Nanobody edits against ZapA

The target is cell division protein ZapA from Nitrososphaerota: MVTQSITVNGRNYTIILSEQTTMLVTRLRRLYNASYGDVESFDEISGAISSTINELRKHSINPEPREDDLDGVIQALLKLFEKKDANKS

The starting nanobody, numbered sequentially along its chain: QVQLQESGGGLVQPGGSLRLSCAASGSKSRLLLTGWYRQTPGNQRELVATILGRFLAKYADSLKGRFTISRENAENTVYLQMNSLKPEDTAIYYCKYAIFSSSGSAPSYWGQGTQVTVSS

The predicted pose of the binder on its target:
């Protein structure tokens, strides 16, 4: 199993670099890139982002992130997979 | 509970700049997605900018290049830098943010609004 370590607020987290993790991060990026043209879109997209993050913290990140670390972990995931996507093209 | 406080509005001349702030207070919160919207009398609120984390900012096409949304890691504050202001930018500016929820929903909240007036 391929993994990657990240550090957030002085705590280490292990990211499982599986197909499931790749699919979840891709979904998260697509949701963020969706149009935010009106208020209803914001709420709908926010809900989908929250659901996707819940799947990530349950299946892709060990240990499960502390509440205070969650923003930093998500940012690190998006940055990590940004480099992988660029290398794949 | 969680409360939003916008600040930085006011009266400014055309071509001027303002920096709006949206600070969350009252309790610990996990800001996932923050947006700035604006509203003129008789119209619906319209998108100005959104940000997810530090890196993923988006802007309304008509405002491209004049406004910048940002967030600092160590702060529960999101900023909107507005440059080259025009009379058309006169509006009440609202921040909106969504809070992460372990239940799969993301409850969202509006700030009270701050008036921006661009006039000679």
């Amino acid at each position: 199993m391929v993994t990657q370590s990240i550090t957030v607020n002085g705590r280490n987290y292990t990211i499982i670099l599986s197909e499931q993790t790749t699919m979840l991060v891709t979904r998260l990026r697509r949701l963020y890139n969706a149009s935010y043209g009106d208020v209803e879109s914001f709420d709908e997209i926010s809900g989908a982002i929250s659901s996707t993050i819940n799947e990530l913290r349950k299946h892709s990140i060990n240990p499960e992130p502390r509440e205070d670390d969650l923003d930093g972990v998500i940012q690190a995931l998006l940055k990590l997979f940004e480099k992988k996507d660029a290398n794949k093209s | 509970q969680v409360q939003l406080q916008e600040s930085g509005g006011g009266l400014v001349q055309p071509g001027g700049s303002l920096r709006l702030s949206c600070a969350a207070s009252g309790s610990k919160s996990r800001l996932l997605l923050t947006g700035w919207y604006r509203q003129t009398p008789g119209n619906q609120r319209e998108l100005v900018a959104t940000i997810l984390g530090r890196f993923l900012a988006k802007y309304a096409d008509s405002l491209k290049g004049r406004f910048t949304i940002s967030r600092e890691n160590a702060e529960n504050t999101v900023y909107l830098q507005m440059n080259s202001l025009k009379p058309e930018d006169t509006a009440i500016y609202y921040c909106k943010y969504a809070i992460f929820s372990s239940s799969g929903s993301a409850p969202s909240y509006w700030g009270q609004g701050t008036q921006v007036t661009v006039s000679s």

All structures and effects on binding described here come from computation, not from experiment.

1. Problem: What follows from giving the starting binder isoleucine in place of Leu33 and aspartate in place of Ser108? Solution: Predicted binding is reduced. Ile33 keeps target Phe42 but trades Tyr32 for Ser46 and Ile49. Ser108 hydrogen-bonds to target Asp43, whereas aspartate sets one negative charge beside another, a plausible cost. The starting design remains the template.

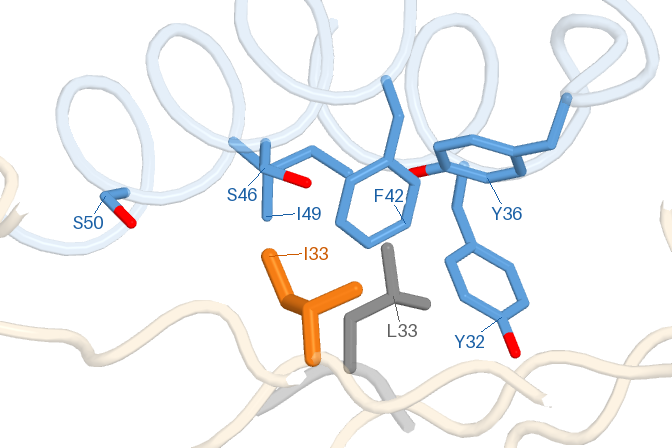
Isoleucine in place of Leu33 near target Tyr32, Phe42 and Ile49, with the old side chain gray, the new one orange and target residues blue. These views use one predicted model apiece and draw its polar contacts as dashes; the text counts only contacts that most of the models share.

2. Problem: How does the binder fare with tryptophan in place of Leu56 and glycine in place of Ser105? Solution: Predicted binding is improved, and this mutant becomes the template. In CDR2, Leu56 packs only against target Tyr32; the broad tryptophan ring adds Leu28, Arg29 and Leu78, probably burying more surface. Gly105 preserves the backbone hydrogen bond to target Ser50.

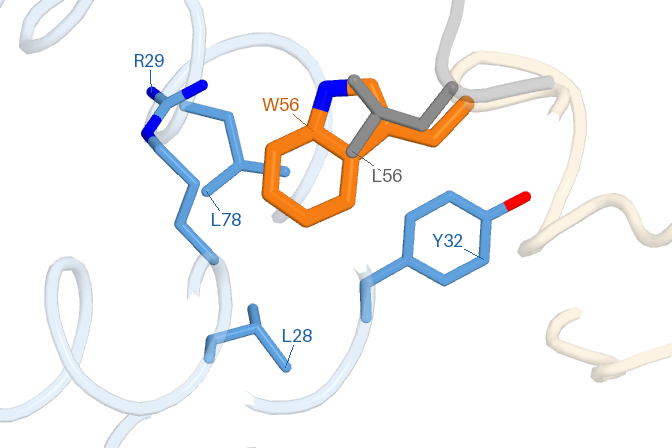
Tryptophan in place of Leu56, with target Leu28, Arg29, Tyr32 and Leu78.

3. Problem: What about phenylalanine in place of Leu33 and tryptophan in place of Leu52? Solution: The pair reduces predicted binding. Phe33 swaps target Tyr32 for Ile49, and Trp52 reaches beyond Tyr32 to a hydrophobic patch including Ile53, Ile74 and Leu78. However, binder Thr50 loses its hydrogen bonds to target Tyr32, and binder Phe55 leaves target Leu78. The added bulk may displace useful neighbours.

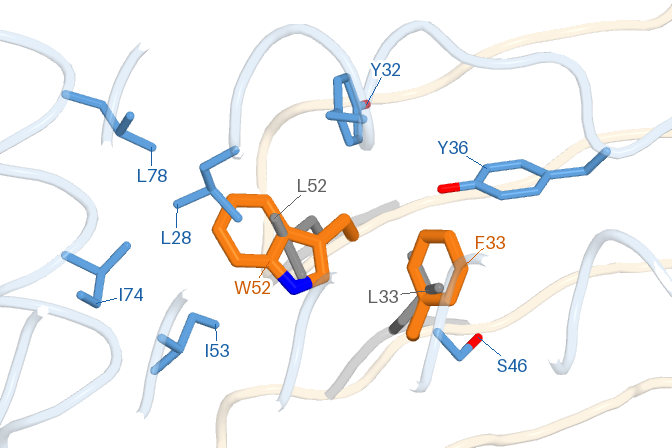
Phenylalanine in place of Leu33 and tryptophan in place of Leu52, with target Tyr32, Tyr36 and Ile74.

4. Problem: What happens with asparagine in place of Leu31 and tryptophan in place of Thr50? Solution: Predicted binding is reduced. Polar Asn31 gives up leucine's packing against target Ile53, Leu70 and Asp71. Trp50 keeps target Tyr36 and adds Phe42 and Ile45, but lacks threonine's hydrogen bonds to Tyr32. Either loss could matter.

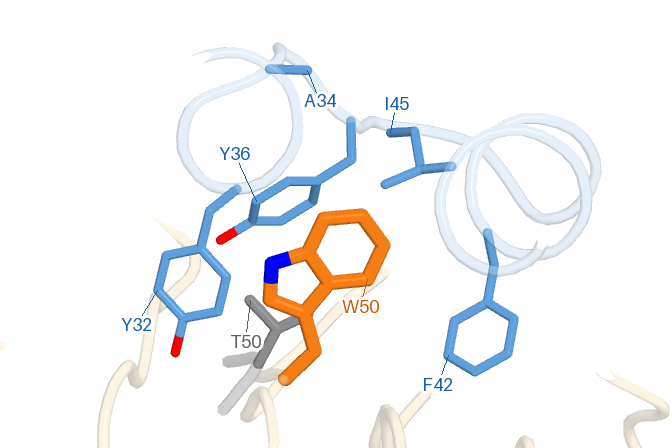
Tryptophan in place of Thr50, with target Tyr32, Tyr36, Phe42 and Ile45.

5. Problem: How does CDR3 respond to tyrosine in place of Phe100 and proline in place of Gly104? Solution: This mutant has reduced predicted binding. Tyr100 leaves target Ile49 but gains hydrogen bonds to Asn54 and Arg57. Pro104 loses glycine's faint contacts, and binder Gly105 no longer bonds to target Ser50, so rigid proline may distort the loop.

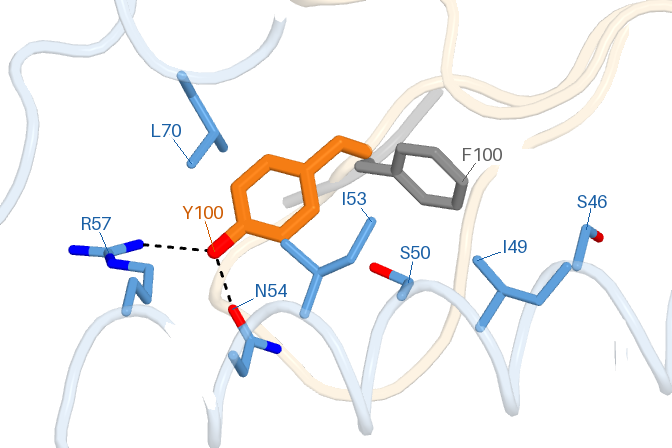
Tyrosine in place of Phe100, with target Ile49, Asn54 and Arg57.

6. Problem: What comes of alanine in place of Gly53 and tyrosine in place of Ser101? Solution: Predicted binding is reduced. Position 53 loses a marginal contact with target Asp71, while position 101 goes from grazing target Asn54 to grazing Egu67. Such faint contacts do not explain the result.

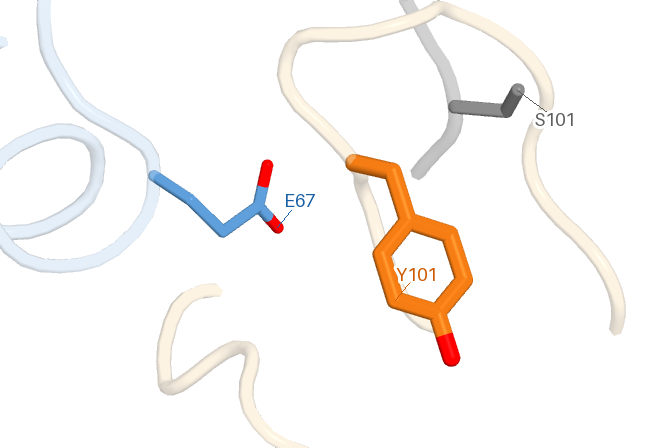
Tyrosine in place of Ser101, with target Glu67.

7. Problem: And asparagine in place of Gly35, with alanine in place of Ser101? Solution: Together they reduce predicted binding. Asn35 rests against target Phe42, which glycine only brushes, and Ala101 gains backbone hydrogen bonds to target Ser50 and Asn54. Binder Leu31 loses its packing, however, so a shift in CDR1 may offset these gains.

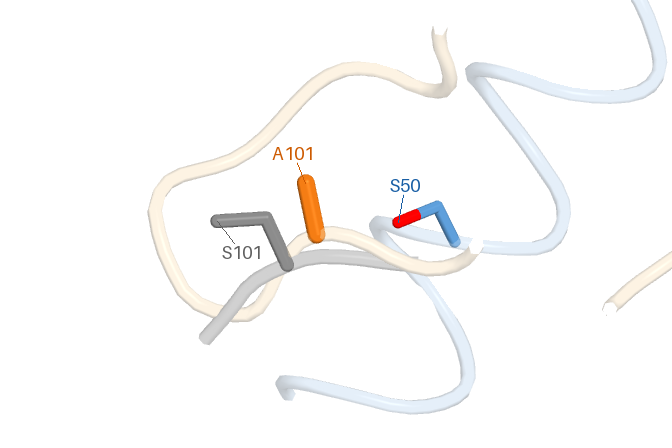
Alanine in place of Ser101, with target Ser50.

8. Problem: What is the effect of serine in place of Arg54 and threonine in place of Ser108? Solution: Predicted binding is improved, giving a new template. Ser54 replaces a salt bridge to target Asp71 with side-chain and backbone hydrogen bonds, and binder Phe55 now also meets Asp71. Thr108 keeps the hydrogen bond to target Asp43 and adds packing against Phe42, probably through its methyl group. Either edit could be responsible.

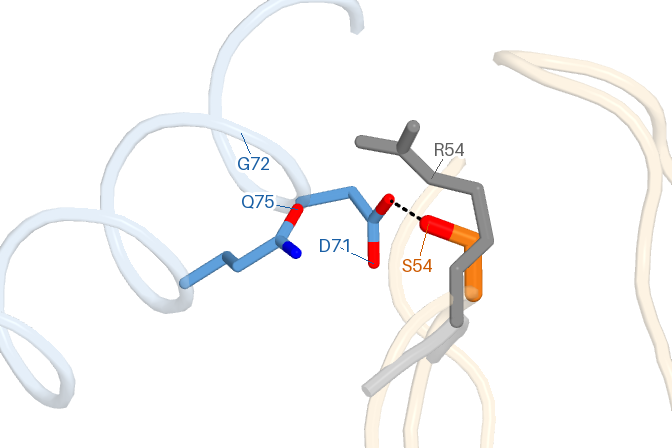
Serine in place of Arg54, with target Asp71, Gly72 and Gln75.

9. Problem: Where do valine in place of Trp56 and isoleucine in place of Lys58 lead? Solution: Predicted binding is greatly reduced. Small Val56 keeps only its packing against target Tyr32, losing Arg29, Leu78 and a backbone hydrogen bond. Ile58 has no amino group to replace lysine's bonds to the target backbone at Tyr32 and Asn33. Both edits appear to loosen CDR2.

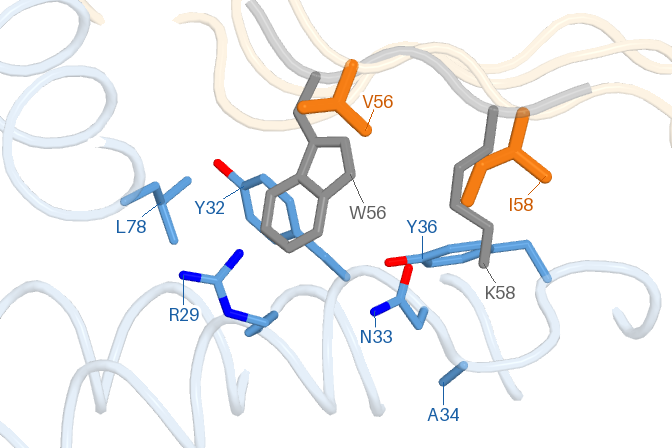
Valine in place of Trp56 and isoleucine in place of Lys58, with target Arg29, Tyr32, Asn33 and Leu78.

10. Problem: What do isoleucine in place of Phe55 and isoleucine in place of Ser102 do? Solution: They reduce predicted binding. Phe55 lies across target Asp71, Ile74, Gln75 and Leu78, while isoleucine reaches only Gln75. Ile102 exchanges a backbone hydrogen bond to target Asn54 for packing against Arg57. The lost aromatic coverage is a likely contributor.

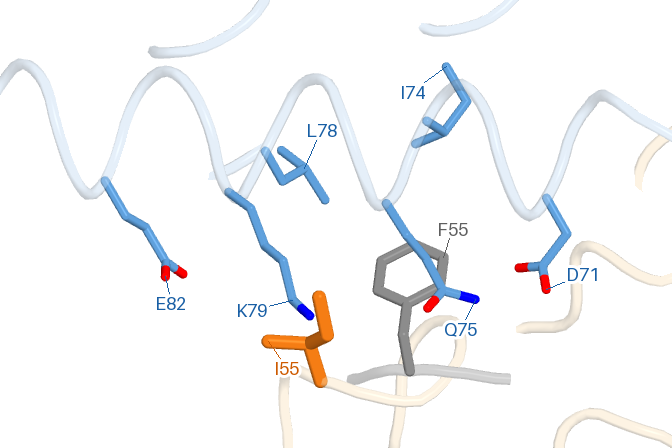
Isoleucine in place of Phe55, with target Asp71, Ile74, Gln75 and Leu78.

11. Problem: What results from tyrosine in place of Leu33 and proline in place of Ala98? Solution: Predicted binding is reduced. Tyr33 trades target Tyr36 for Ile49, and Pro98 adds Ser46 to alanine's contact with Phe42. Binder Tyr37 loses its hydrogen bond to the backbone of target Tyr36, hinting that the larger side chains disturb the fit.

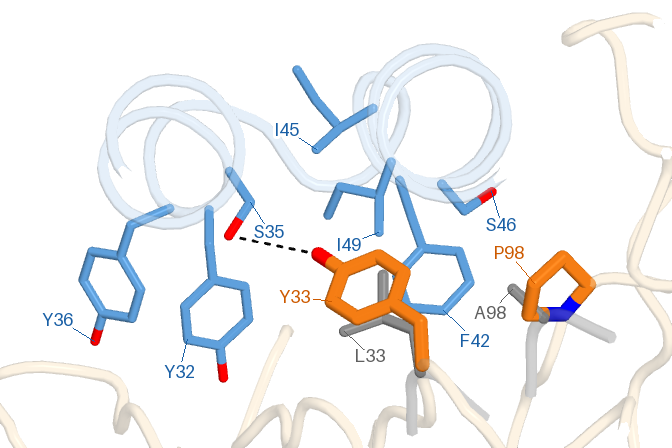
Tyrosine in place of Leu33 and proline in place of Ala98, with target Tyr36, Phe42, Ser46 and Ile49.

12. Problem: How about tyrosine in place of Arg30 and asparagine in place of Phe55? Solution: The outcome is reduced predicted binding. Tyr30 leaves target Glu67 to pack against Leu70 and hydrogen-bond to Asp71. Asn55 retains only target Gln75; a small polar group seems a poor cover for hydrophobic Ile74 and Leu78.

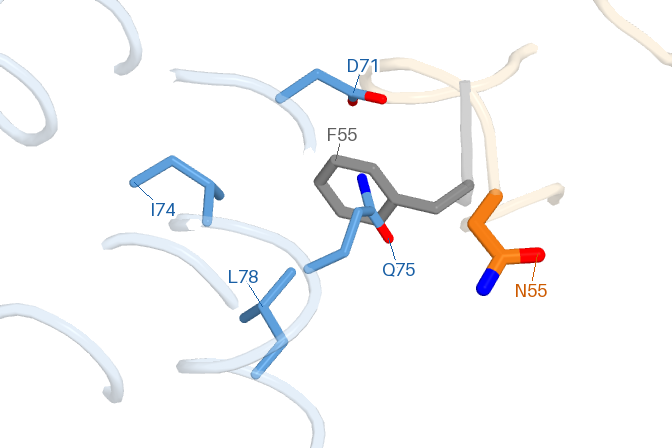
Asparagine in place of Phe55, with target Ile74, Gln75 and Leu78.

13. Problem: What follows from leucine in place of Phe100 and glutamate in place of Gly105? Solution: Predicted binding is essentially unchanged, and the template stays. Leu100 keeps target Ser50 but loses Ser46 and Ile49. Glu105 retains the bond to target Ser50, which uses the backbone and so needs no particular side chain. Opposing effects could be cancelling.

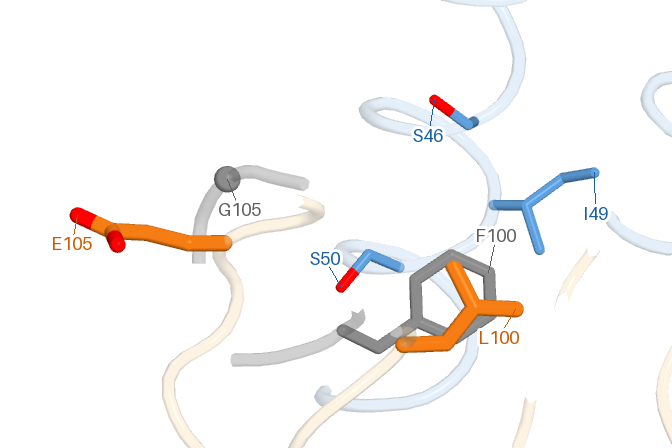
Leucine in place of Phe100 and glutamate in place of Gly105, with target Ser46, Ile49 and Ser50.

14. Problem: What happens with glutamate in place of Trp56 and serine in place of Thr108? Solution: Predicted binding is reduced. Glu56 holds target Tyr32 but loses Arg29 and Leu78, forming no salt bridge with the arginine. Ser108 still bonds to target Asp43 but leaves Phe42. Both edits remove packing, the probable cause.

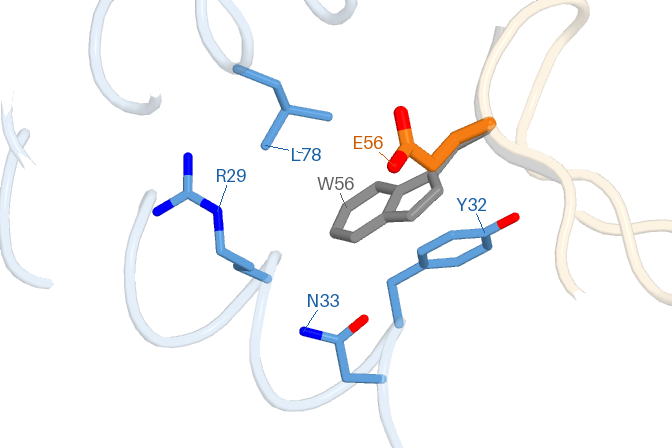
Glutamate in place of Trp56, with target Arg29, Tyr32 and Leu78.

15. Problem: How does the template take asparagine in place of Ile51 and tyrosine in place of Gly53? Solution: Predicted binding is about the same, so neither edit is kept. Position 51 only skims target Tyr32 either way. Tyr53 turns a faint contact with target Asp71 into packing, but binder Ser54 loses its backbone bond there, perhaps an even trade.

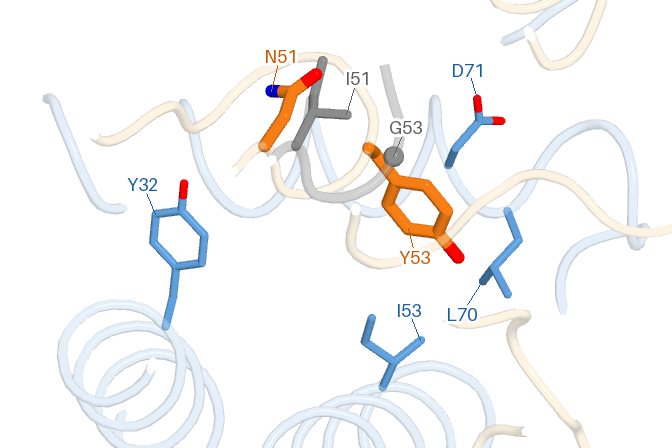
Asparagine in place of Ile51 and tyrosine in place of Gly53, with target Tyr32 and Asp71.

16. Problem: What comes of isoleucine in place of Ser103 and aspartate in place of Gly105? Solution: The pair improves predicted binding and is carried forward. Direct contacts do not explain why: position 103 still grazes target Asn54, and 105 keeps its backbone bond to target Ser50. Binder Phe100 shifts from target Ile49 to Asn54 and Leu70, so the loop may sit differently.

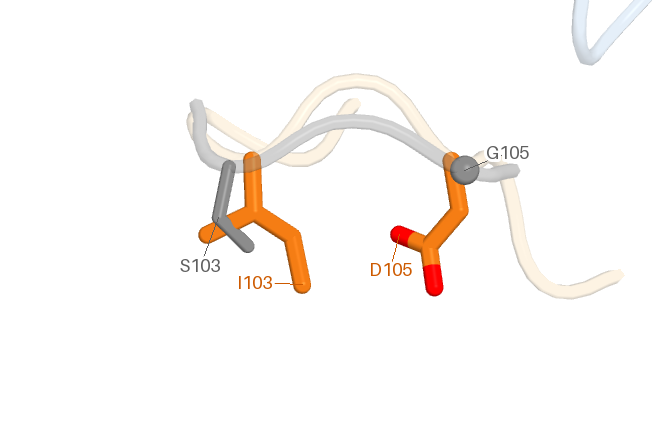
Isoleucine in place of Ser103 and aspartate in place of Gly105, with no target residue close enough to draw.

17. Problem: What about glutamate in place of Trp56 and glycine in place of Asp105? Solution: Predicted binding is sharply reduced. Glu56 again loses target Arg29 and Leu78, and binder Lys58 drops its bond to the backbone of target Tyr32. Gly105 still bonds to target Ser50, though its flexibility may add to the cost of losing the ring.

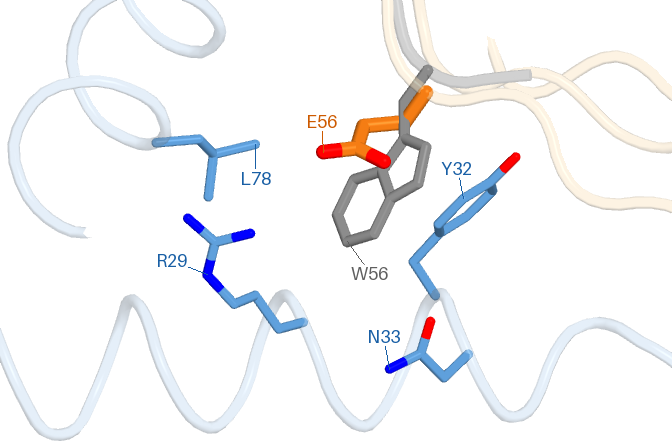
Glutamate in place of Trp56, with target Arg29, Tyr32, Asn33 and Leu78.

18. Problem: What is the effect of leucine in place of Phe55 and arginine in place of Ser102? Solution: Predicted binding is reduced by a large margin. Leu55, though hydrophobic, keeps only target Gln75. Where serine makes faint contacts, Arg102 forms salt bridges to target Glu64 and Glu67 but sits beside positive Arg57. Lost packing and repulsion may both count.

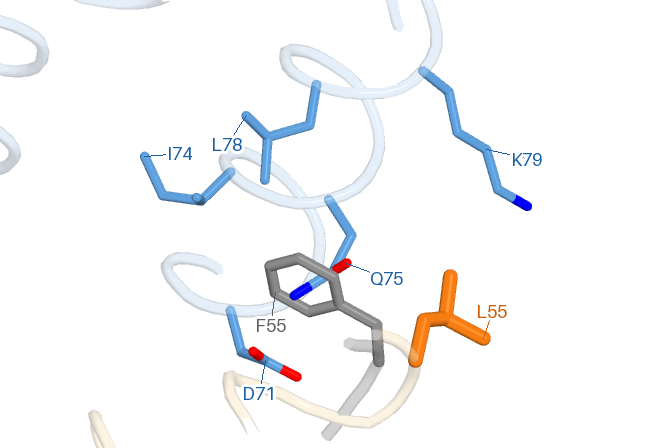
Leucine in place of Phe55, with target Asp71, Ile74, Gln75 and Leu78.

The best design is mutant 16, carrying Ser54, Trp56, Ile103, Asp105 and Thr108, with a confidently modelled interface and predicted binding greatly improved over the start: QVQLQESGGGLVQPGGSLRLSCAASGSKSRLLLTGWYRQTPGNQRELVATILGSFWAKYADSLKGRFTISRENAENTVYLQMNSLKPEDTAIYYCKYAIFSSIGDAPTYWGQGTQVTVSS

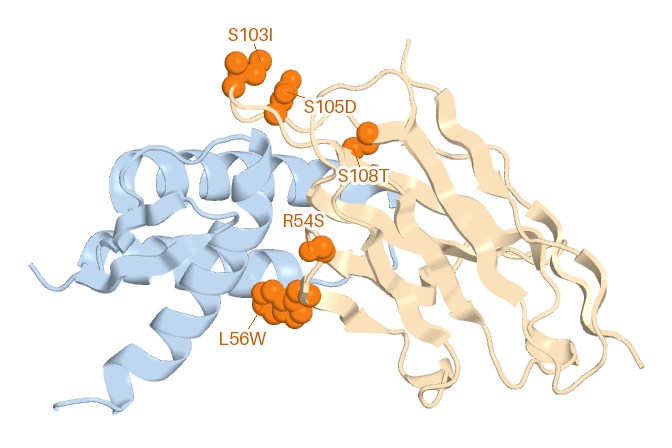
The final complex, with the target pale blue, the binder pale orange and side chains that differ from the start as orange spheres.

What does this target want? Every mutant pairs two edits, so individual roles are inferred. The predictions favor large aromatic side chains in CDR2: Phe55 over target Ile74, Gln75 and Leu78, and Trp56 over target Arg29, Tyr32 and Leu78. Around them, they favor hydrogen bonding from binder Thr50 and Lys58 to target Tyr32, and from Ser54 to target Asp71.

Elsewhere, the favored binder keeps medium-sized, hydrophobic Leu33 against target Tyr36 and Phe42, and framework Tyr37, Leu47 and Trp110 around target Tyr36 and Val39. In CDR3, Lys96 and Thr108 pair with target Asp43 while packing against Phe42, Phe100 covers target Ile53 and Leu70, and the backbone at 101 and 105 bonds to target Ser50.

The predictions argue against smaller side chains at binder positions 55 and 56 and, more tentatively, against aromatic bulk at 33, 50 and 52, proline at 104, and like charges beside target Asp43 or Arg57.